The binder in this study covers a mixed surface on a peptidase C39-like domain-containing protein from Roseobacteraceae: a helix bearing oily and positively charged side chains, a neighboring strand and the loops around them.

Target: MTMLRLYDQTTFSDRDAGTYGDCCRACVATLLQIDPHTLPHPIGPDGQWHMPFHKALRDIGWSIRSIDYDPQMAPDCTIRDQNWGGFQVPRLVMAAGPSWRGKWLHAVIWDRLADCMVHDPHPSRAGLVSIEAFDYLGPYPCPDSAIAEGKGA

Starting binder, a 91-residue minibinder: MFEGFDKEPKKAALSFLRFMIDHVQAGSSPAVLLSLVKMDQRGYRARRGHKKAMDEFYDALKKKIRTAKSQEELLDYLEKAKAEIESLDVN

Folding the sequences together gives this model.
Amino acid sequence: MTMLRLYDQTTFSDRDAGTYGDCCRACVATLLQIDPHTLPHPIGPDGQWHMPFHKALRDIGWSIRSIDYDPQMAPDCTIRDQNWGGFQVPRLVMAAGPSWRGKWLHAVIWDRLADCMVHDPHPSRAGLVSIEAFDYLGPYPCPDSAIAEGKGA
Amino acid sequence: MFEGFDKEPKKAALSFLRFMIDHVQAGSSPAVLLSLVKMDQRGYRARRGHKKAMDEFYDALKKKIRTAKSQEELLDYLEKAKAEIESLDVN
């Protein structure tokens, strides 16, 4: 069994300082087992998702996918994302939701089979109040069907 | 659908549309594109709360991604949406 190297975030959300946390970068680096600082910051200066981060992910063969969390969803590795061509959601994902530290969105590593947090990249290790979504990594270029080209049949 | 835009929603929507156009031009699948819209909507709500104009904007994008018959149709929609929002007279 291979032990995951767990990466911590290196920047922190602070409204007064105008900074944003990089929990997503730390989580992605943990899932991929790469140095997080080979990726740009996931949040841009305006507080929105940062295009260079996603370009860097595509360059190394990955894209982020997201499914909304349903509390009636069975915790197991068989969950298929029906909105994404039935792509199987991996066992280790990012779980996104409000943190115990504040109301803003935070990401942690979640094990869907064990139904527990594996790692909170924030030093507090406080985790999430609730899960709003599983964000997971899929291949790029994506093997899914192109937009509506023959798919709607 | 751009009804109710003021300065801050206009800026956010334009930024996201540029982001989406890049992904479409790179050949990102509908699955990736829908995920990006969902992620941006959740992020926006966390930063700014639930604003009707922005929720309608994101919902329209999701619908178009699901219904567009080609990459070209989707790109045309995004470019037109960007132009319409750019032309809005807001403070």

At the outset, the binder's first helix lies against target M51, H54, K55 and R58, its second runs along target S63 to S66, and both reach target W49. All structures and outcomes here come from computer prediction, not from experiments. Each variant is built on the best design so far, called the reference, and compared with it.

## Variant 1: D22M, V32A, K69R

What is the predicted binding outcome of D22M, V32A and K69R together?

Result: A large reduction, so the starting design remains the reference.

Binder D22 forms salt bridges with target K55 and R58, which neutral methionine cannot do. Binder V32 rests on target S63, and alanine offers less surface, while binder loop residue K69 only grazes the target. Lost charge pairing is a plausible cause, but the variant cannot be placed reliably on the target and the substitutions are not separated.

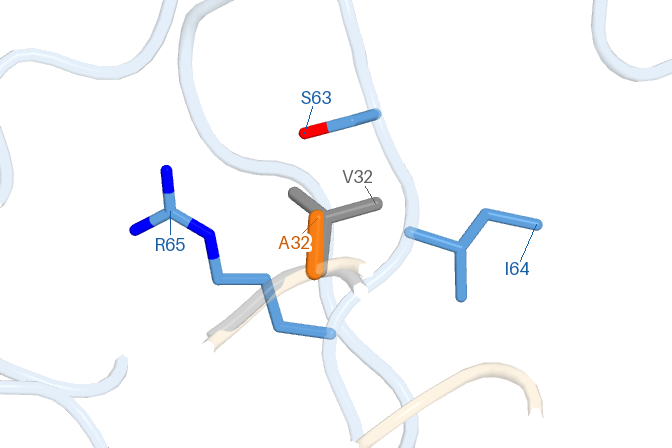
Binder V32A near target S63, I64 and R65, overlaid on the earlier pose, with the old side chain gray, the new one orange and target residues blue. The close-ups each come from a single predicted structure, whose polar contacts are dashed; a bond that most other predictions lack is treated as absent in the text.

## Variant 2: L34E

What should we expect from L34E relative to the reference?

Result: Binding is likely improved, and L34E is carried forward.

Neither leucine nor glutamate at this position in binder helix 2 makes a lasting target contact. Elsewhere, binder A46 gains contact with target W104, while binder R47 stops packing against target Q48. Glutamate generally suits an exposed position better than leucine, but the contacts offer no direct explanation.

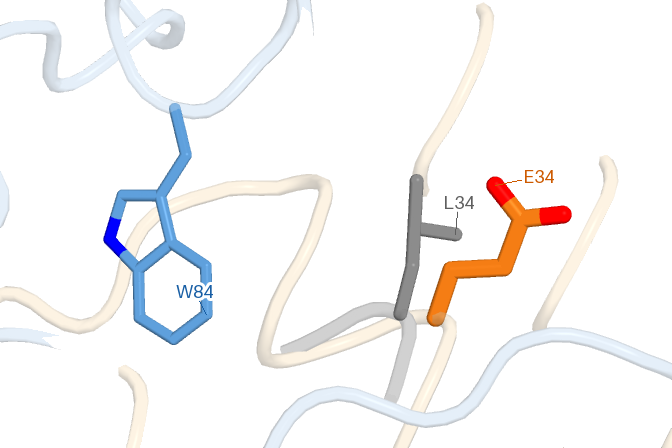
Binder L34E, shown with target W84.

## Variant 3: P30M, L33G

Is the P30M, L33G variant predicted to hold the target more tightly?

Result: Seemingly not; its grip loosens, and the reference stays.

Binder P30 sits against target A146 and I147, a contact methionine does not keep. Position 33 is off the interface with either residue. The binder shifts, gaining some contacts along helix 2 but losing hydrogen bonds from its H23 and A26 to target R58 and Y140. Proline suits the start of a helix and glycine tends to destabilize the middle, so either substitution could be responsible.

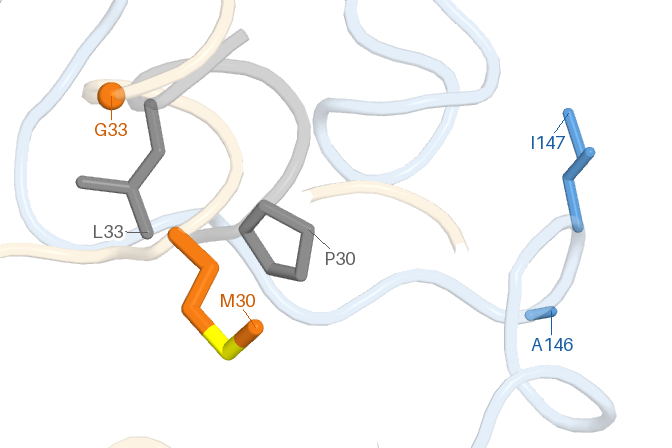
Binder P30M and L33G, shown with target A146 and I147.

## Variant 4: R47Y, Q71G, E72Y

Does the R47Y, Q71G, E72Y variant retain less predicted affinity than the reference?

Result: Yes, much less, and it is dropped.

Binder R47 only brushes target G47 and Q48, whereas tyrosine nestles among target Y20, I43, W49 and W104. Binder positions 71 and 72, in helix 4, remain marginal. The tyrosine looks attractive, but the pose changes and binder S15, F19 and D22 lose their contacts with target Q48, W49 and M51, respectively. The local gain may come at the expense of helix 1, though glycine could also weaken helix 4.

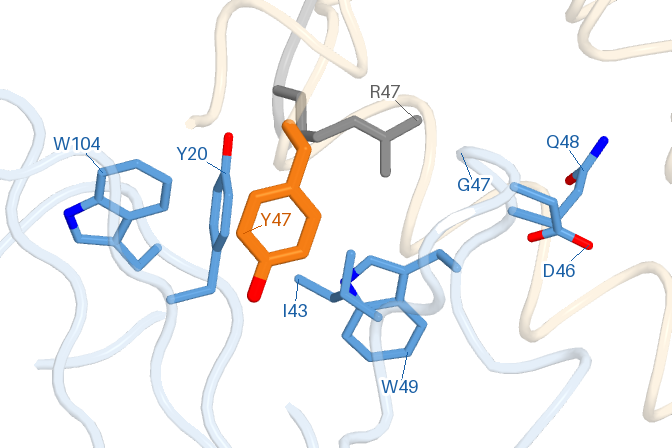
Binder R47Y, shown with target Y20, I43, W49, W104 and nearby residues.

## Variant 5: H23N, E79Q

Should I prioritize H23N with E79Q when choosing binders to make?

Result: Yes; predicted binding rises, and both substitutions join the reference.

Binder H23, in helix 1, leans on target H54 and hydrogen-bonds to target R58. The smaller asparagine, whose amide oxygen is a good acceptor, keeps only the hydrogen bond. The binder resettles, bringing its F16 onto target W49, and that aromatic contact may account for the gain. Binder position 79 stays off the interface, but an indirect contribution cannot be excluded.

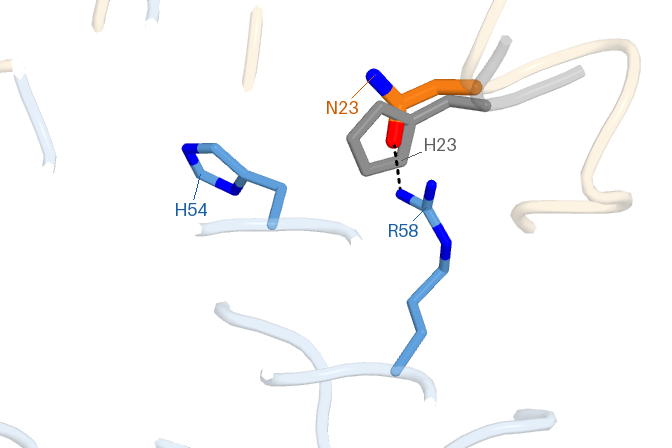
Binder H23N, shown with target H54 and R58.

## Variant 6: S29P

How does S29P compare with the reference in predicted affinity?

Result: It falls short and is not kept.

Binder S29, in the loop between helices 1 and 2, lies against target C142. Proline here only skims target Y140, the pose moves, and binder F16 leaves target W49. Proline restricts the backbone, which in this sequence may change how the two helices meet the target.

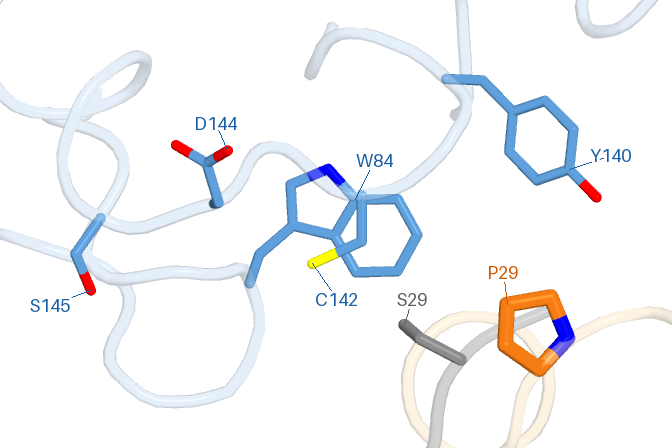
Binder S29P, shown with target W84, Y140, C142, D144 and S145.

## Variant 7: L36A

What does L36A do to predicted binding?

Result: It brings a large reduction, leaving the reference unchanged.

Binder L36, in helix 2, has only a glancing contact with target H54, and alanine has no stable contact. Yet the binder repositions: its F16 loses packing against target W49, its D40 loses a hydrogen bond to that tryptophan, and its A26 leaves target R58. The leucine's bulk probably supports the arrangement of its neighbors, so little direct contact does not make a residue dispensable.

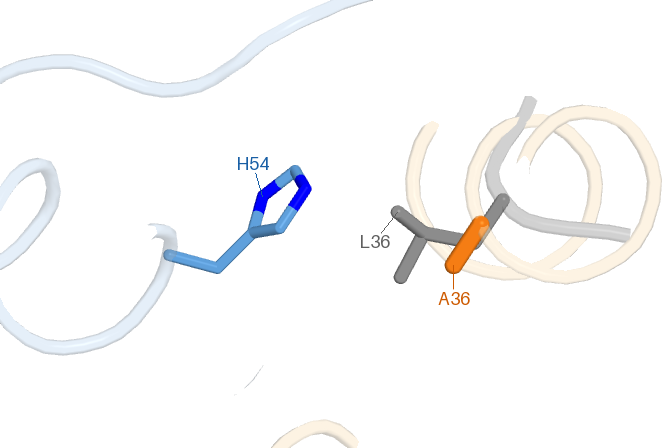
Binder L36A, shown with target H54.

## Variant 8: A26V

What is the expected effect of A26V relative to the reference?

Result: Binding is likely comparable, and the reference keeps alanine.

Binder A26, near the end of helix 1, packs against target R58 and makes a backbone hydrogen bond to target Y140. Valine preserves the packing but not the hydrogen bond. The position appears to tolerate a little more bulk.

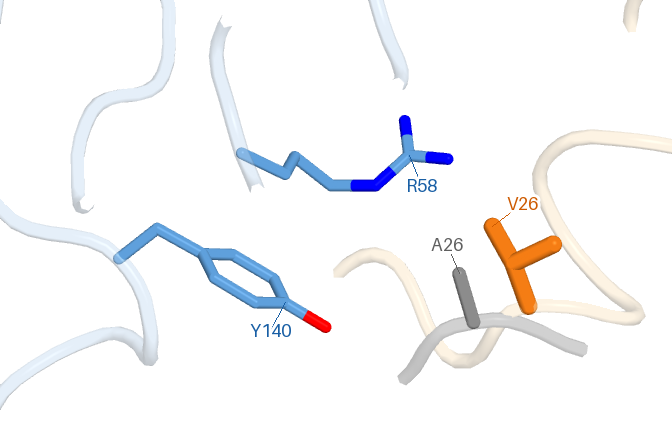
Binder A26V, shown with target R58 and Y140.

## Variant 9: S29P, A53S

Does the S29P, A53S variant hold on more tightly in the prediction?

Result: Seemingly not; its hold weakens, so neither substitution is adopted here.

Where binder S29 meets target C142, proline now reaches target W84 and I147 as well, and the backbone of binder A31 gains a hydrogen bond to target R65. Binder position 53, in helix 3, stays off the interface. As with S29P alone, the pose shifts and binder F16 loses target W49, which may outweigh the added packing.

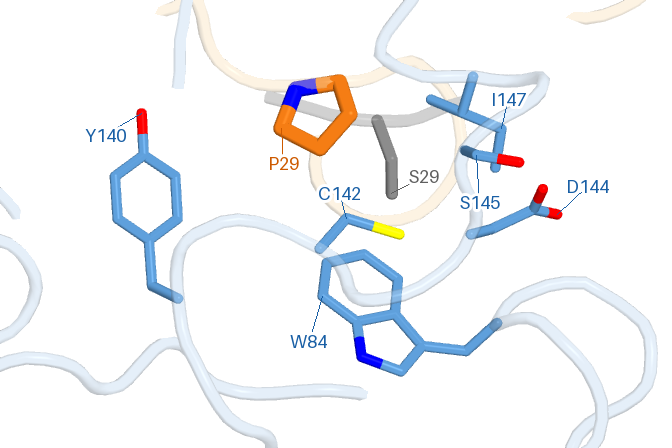
Binder S29P, shown with target W84, Y140, C142, I147 and nearby residues.

## Variant 10: S29P, A53S, E84A

Is the S29P, A53S, E84A variant expected to retain less affinity than the reference?

Result: No, it holds more, and all three substitutions are carried forward.

Binder P29 trades the serine's contact with target C142 for target W84 and Y140. The binder's N-terminal loop also engages: its F2 meets target W49, and its E3 hydrogen-bonds to target Q9 and S13. Meanwhile, binder D22 and N23 give up their polar links to target R58.

Only E84A separates this variant from the previous one, so it tips the balance in this background. Binder position 84, in helix 4, has no persistent target contact with either residue, and how it acts is unexplained.

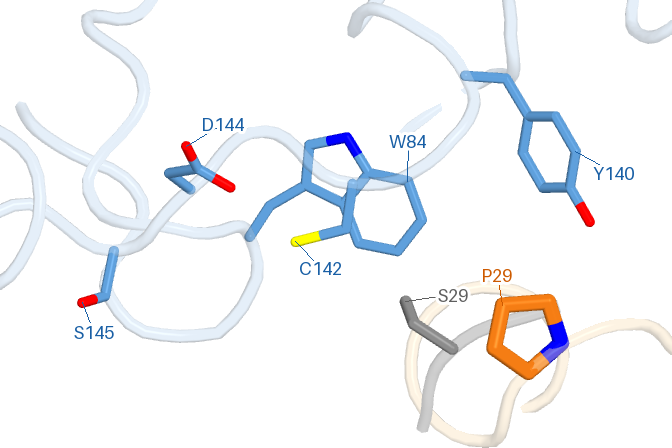
Binder S29P, shown with target W84, Y140, C142, D144 and S145.

## Variant 11: F2V, S35W, R42H

Should F2V, S35W and R42H together be a priority for making?

Result: No; predicted binding falls sharply, and the reference stands.

In the reference, binder F2 fills a pocket formed by target C23, C24, W49, A96, L105, H106 and A107. In helix 2, binder S35 hydrogen-bonds to target R65 and S66, and binder R42 forms salt bridges with target D68 and D135. Valine probably underfills the pocket, tryptophan may crowd the strand, and histidine lacks arginine's reach and dependable charge. No trustworthy pose emerges, and any of the three could be the cause.

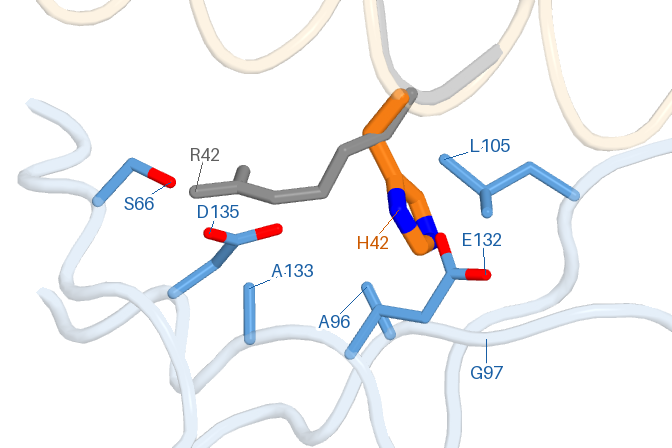
Binder R42H, overlaid on the earlier pose, with target S66, L105, A133, D135 and nearby residues.

## Variant 12: F19S

How does the predicted affinity of F19S measure up?

Result: It falls far short of the reference and is discarded.

Binder F19, in helix 1, packs against target W49, M51 and H54, while serine scarcely reaches M51. The binder moves, and its F2 loses target C24, W49 and A107. Recovered hydrogen bonds to target D46 and R58 do not compensate. This lone substitution suggests that the patch needs a large hydrophobic side chain to anchor the pose.

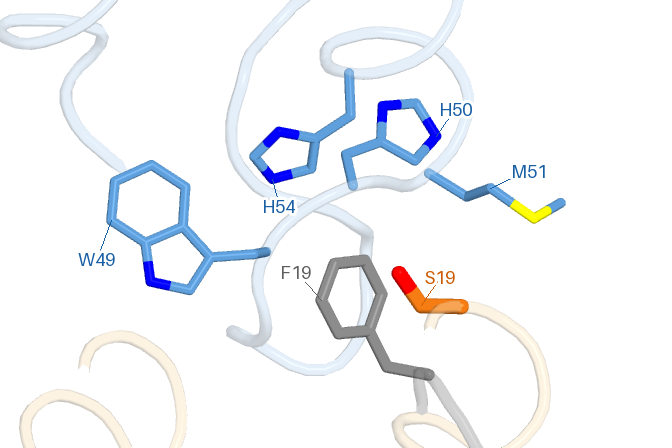
Binder F19S, shown with target W49, H50, M51 and H54.

## Variant 13: G4A, D22R, A26S

What is the computed binding outcome of G4A, D22R and A26S?

Result: A large reduction; none is kept.

Binder G4 lightly touches target Y20, K103 and W104, and alanine loses even that. Binder position 22 grazes target M51 with either residue, while A26S loses a backbone hydrogen bond to target R58. The pose shifts, and binder F2 again loses pocket contacts. The loop may need glycine's flexibility, or the new arginine may be repelled by target K55 and R58.

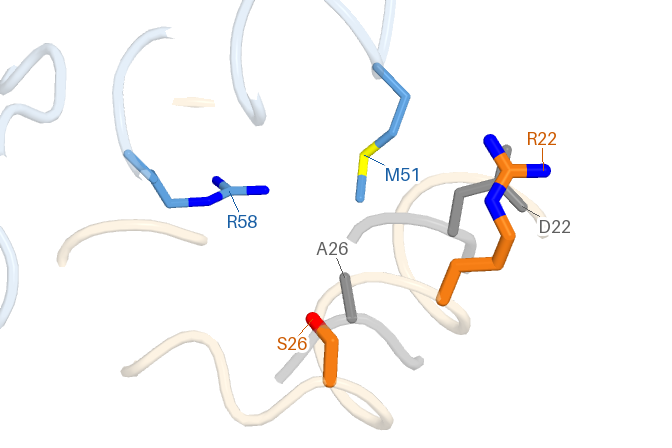
Binder A26S and D22R, shown with target M51 and R58.

## Variant 14: G4F, F5L, M39K

What should we expect from G4F, F5L and M39K against the reference?

Result: Binding is likely much impaired, so the reference holds.

Both loop positions detach, including binder residue 5, whose phenylalanine had covered target S13, D14, R15, Y20 and W104. In helix 2, binder M39 packs against target W49, I64 and S66. Lysine keeps W49 and adds a salt bridge to target D135, but gives up the other packing. As the binder shifts, its F2 once more loses pocket contacts. Both variants that replace binder G4 share this loss, though neither isolates that change.

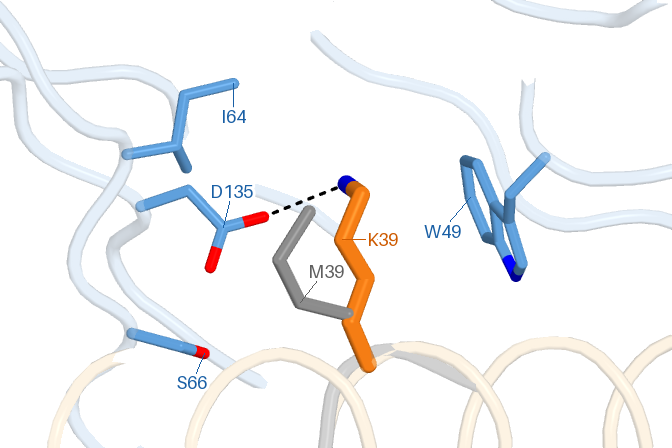
Binder M39K, shown with target W49, I64, S66 and D135.

## Variant 15: F5A, A26L, A31V

Is the F5A, A26L, A31V variant modelled to grip the target more tightly?

Result: Seemingly yes, and it becomes the reference.

At binder position 5, alanine gives up most of the phenylalanine's contacts, but keeps target Y20 and forms a backbone-to-backbone hydrogen bond with target G47. Binder L26 swaps a backbone hydrogen bond to target R58 for packing on target M51 and K55. Binder V31 likewise replaces a hydrogen bond to target R65 with packing, while keeping target W84. Binder F2 leaves target W49 but stays in its pocket. Larger hydrophobic side chains may suit the long carbon stems of lysine and arginine, although the credit cannot be divided.

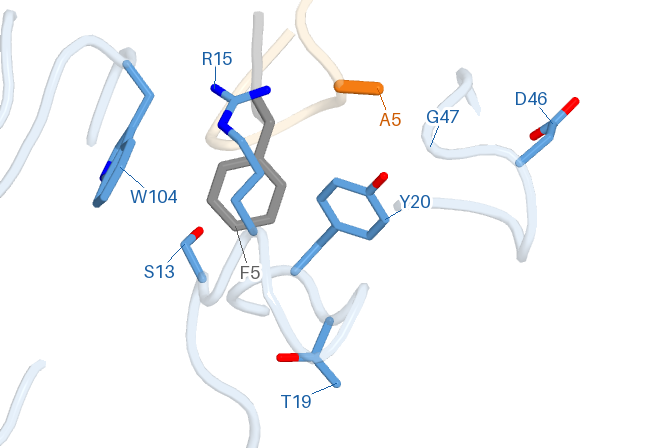
Binder F5A, shown with target Y20, G47, W104 and nearby residues.

## What the target wants

The best design overall is variant 15, carrying F5A, H23N, A26L, S29P, A31V, L34E, A53S, E79Q and E84A. Its interface is confidently modelled, and its predicted binding is far better than the starting design's.

Final binder: MFEGADKEPKKAALSFLRFMIDNVQLGSPPVVLESLVKMDQRGYRARRGHKKSMDEFYDALKKKIRTAKSQEELLDYLQKAKAAIESLDVN

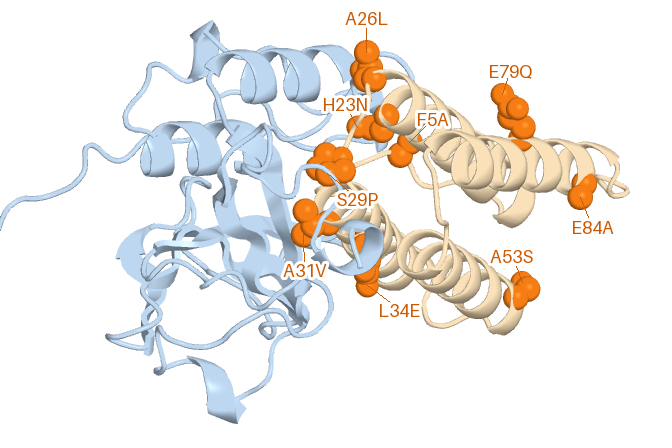
The final complex, with the target pale blue, the binder pale orange and side chains that differ from the start as orange spheres.

The predictions favor a hydrophobic center around target W49, M51 and H54, supplied by binder F16, F19, L36 and M39. The evidence is clearest for F19 and L36, where single substitutions to small residues each cause a large predicted loss. The favored design also places binder F2 in the pocket by target C24 and A107, with E3 hydrogen-bonding nearby, a flexible G4 and a small residue at position 5.

Around that center, the predictions favor a small polar residue at binder 35 against target S66, arginine at binder 42 for target D68 and D135, and hydrogen-bond acceptors at binder 23 and 40 for target R58 and W49. Hydrophobic residues at binder 26 and 31 fit the rim, though these preferences rest mostly on contacts and combined substitutions. Proline at binder 29 is favored only in company with A53S and E84A.

The predictions argue against shrinking the central hydrophobic residues, and suggest caution about replacing binder G4 or D22. Above all, they disfavor buying a new local contact at the cost of the packing around target W49 or in the pocket that holds binder F2.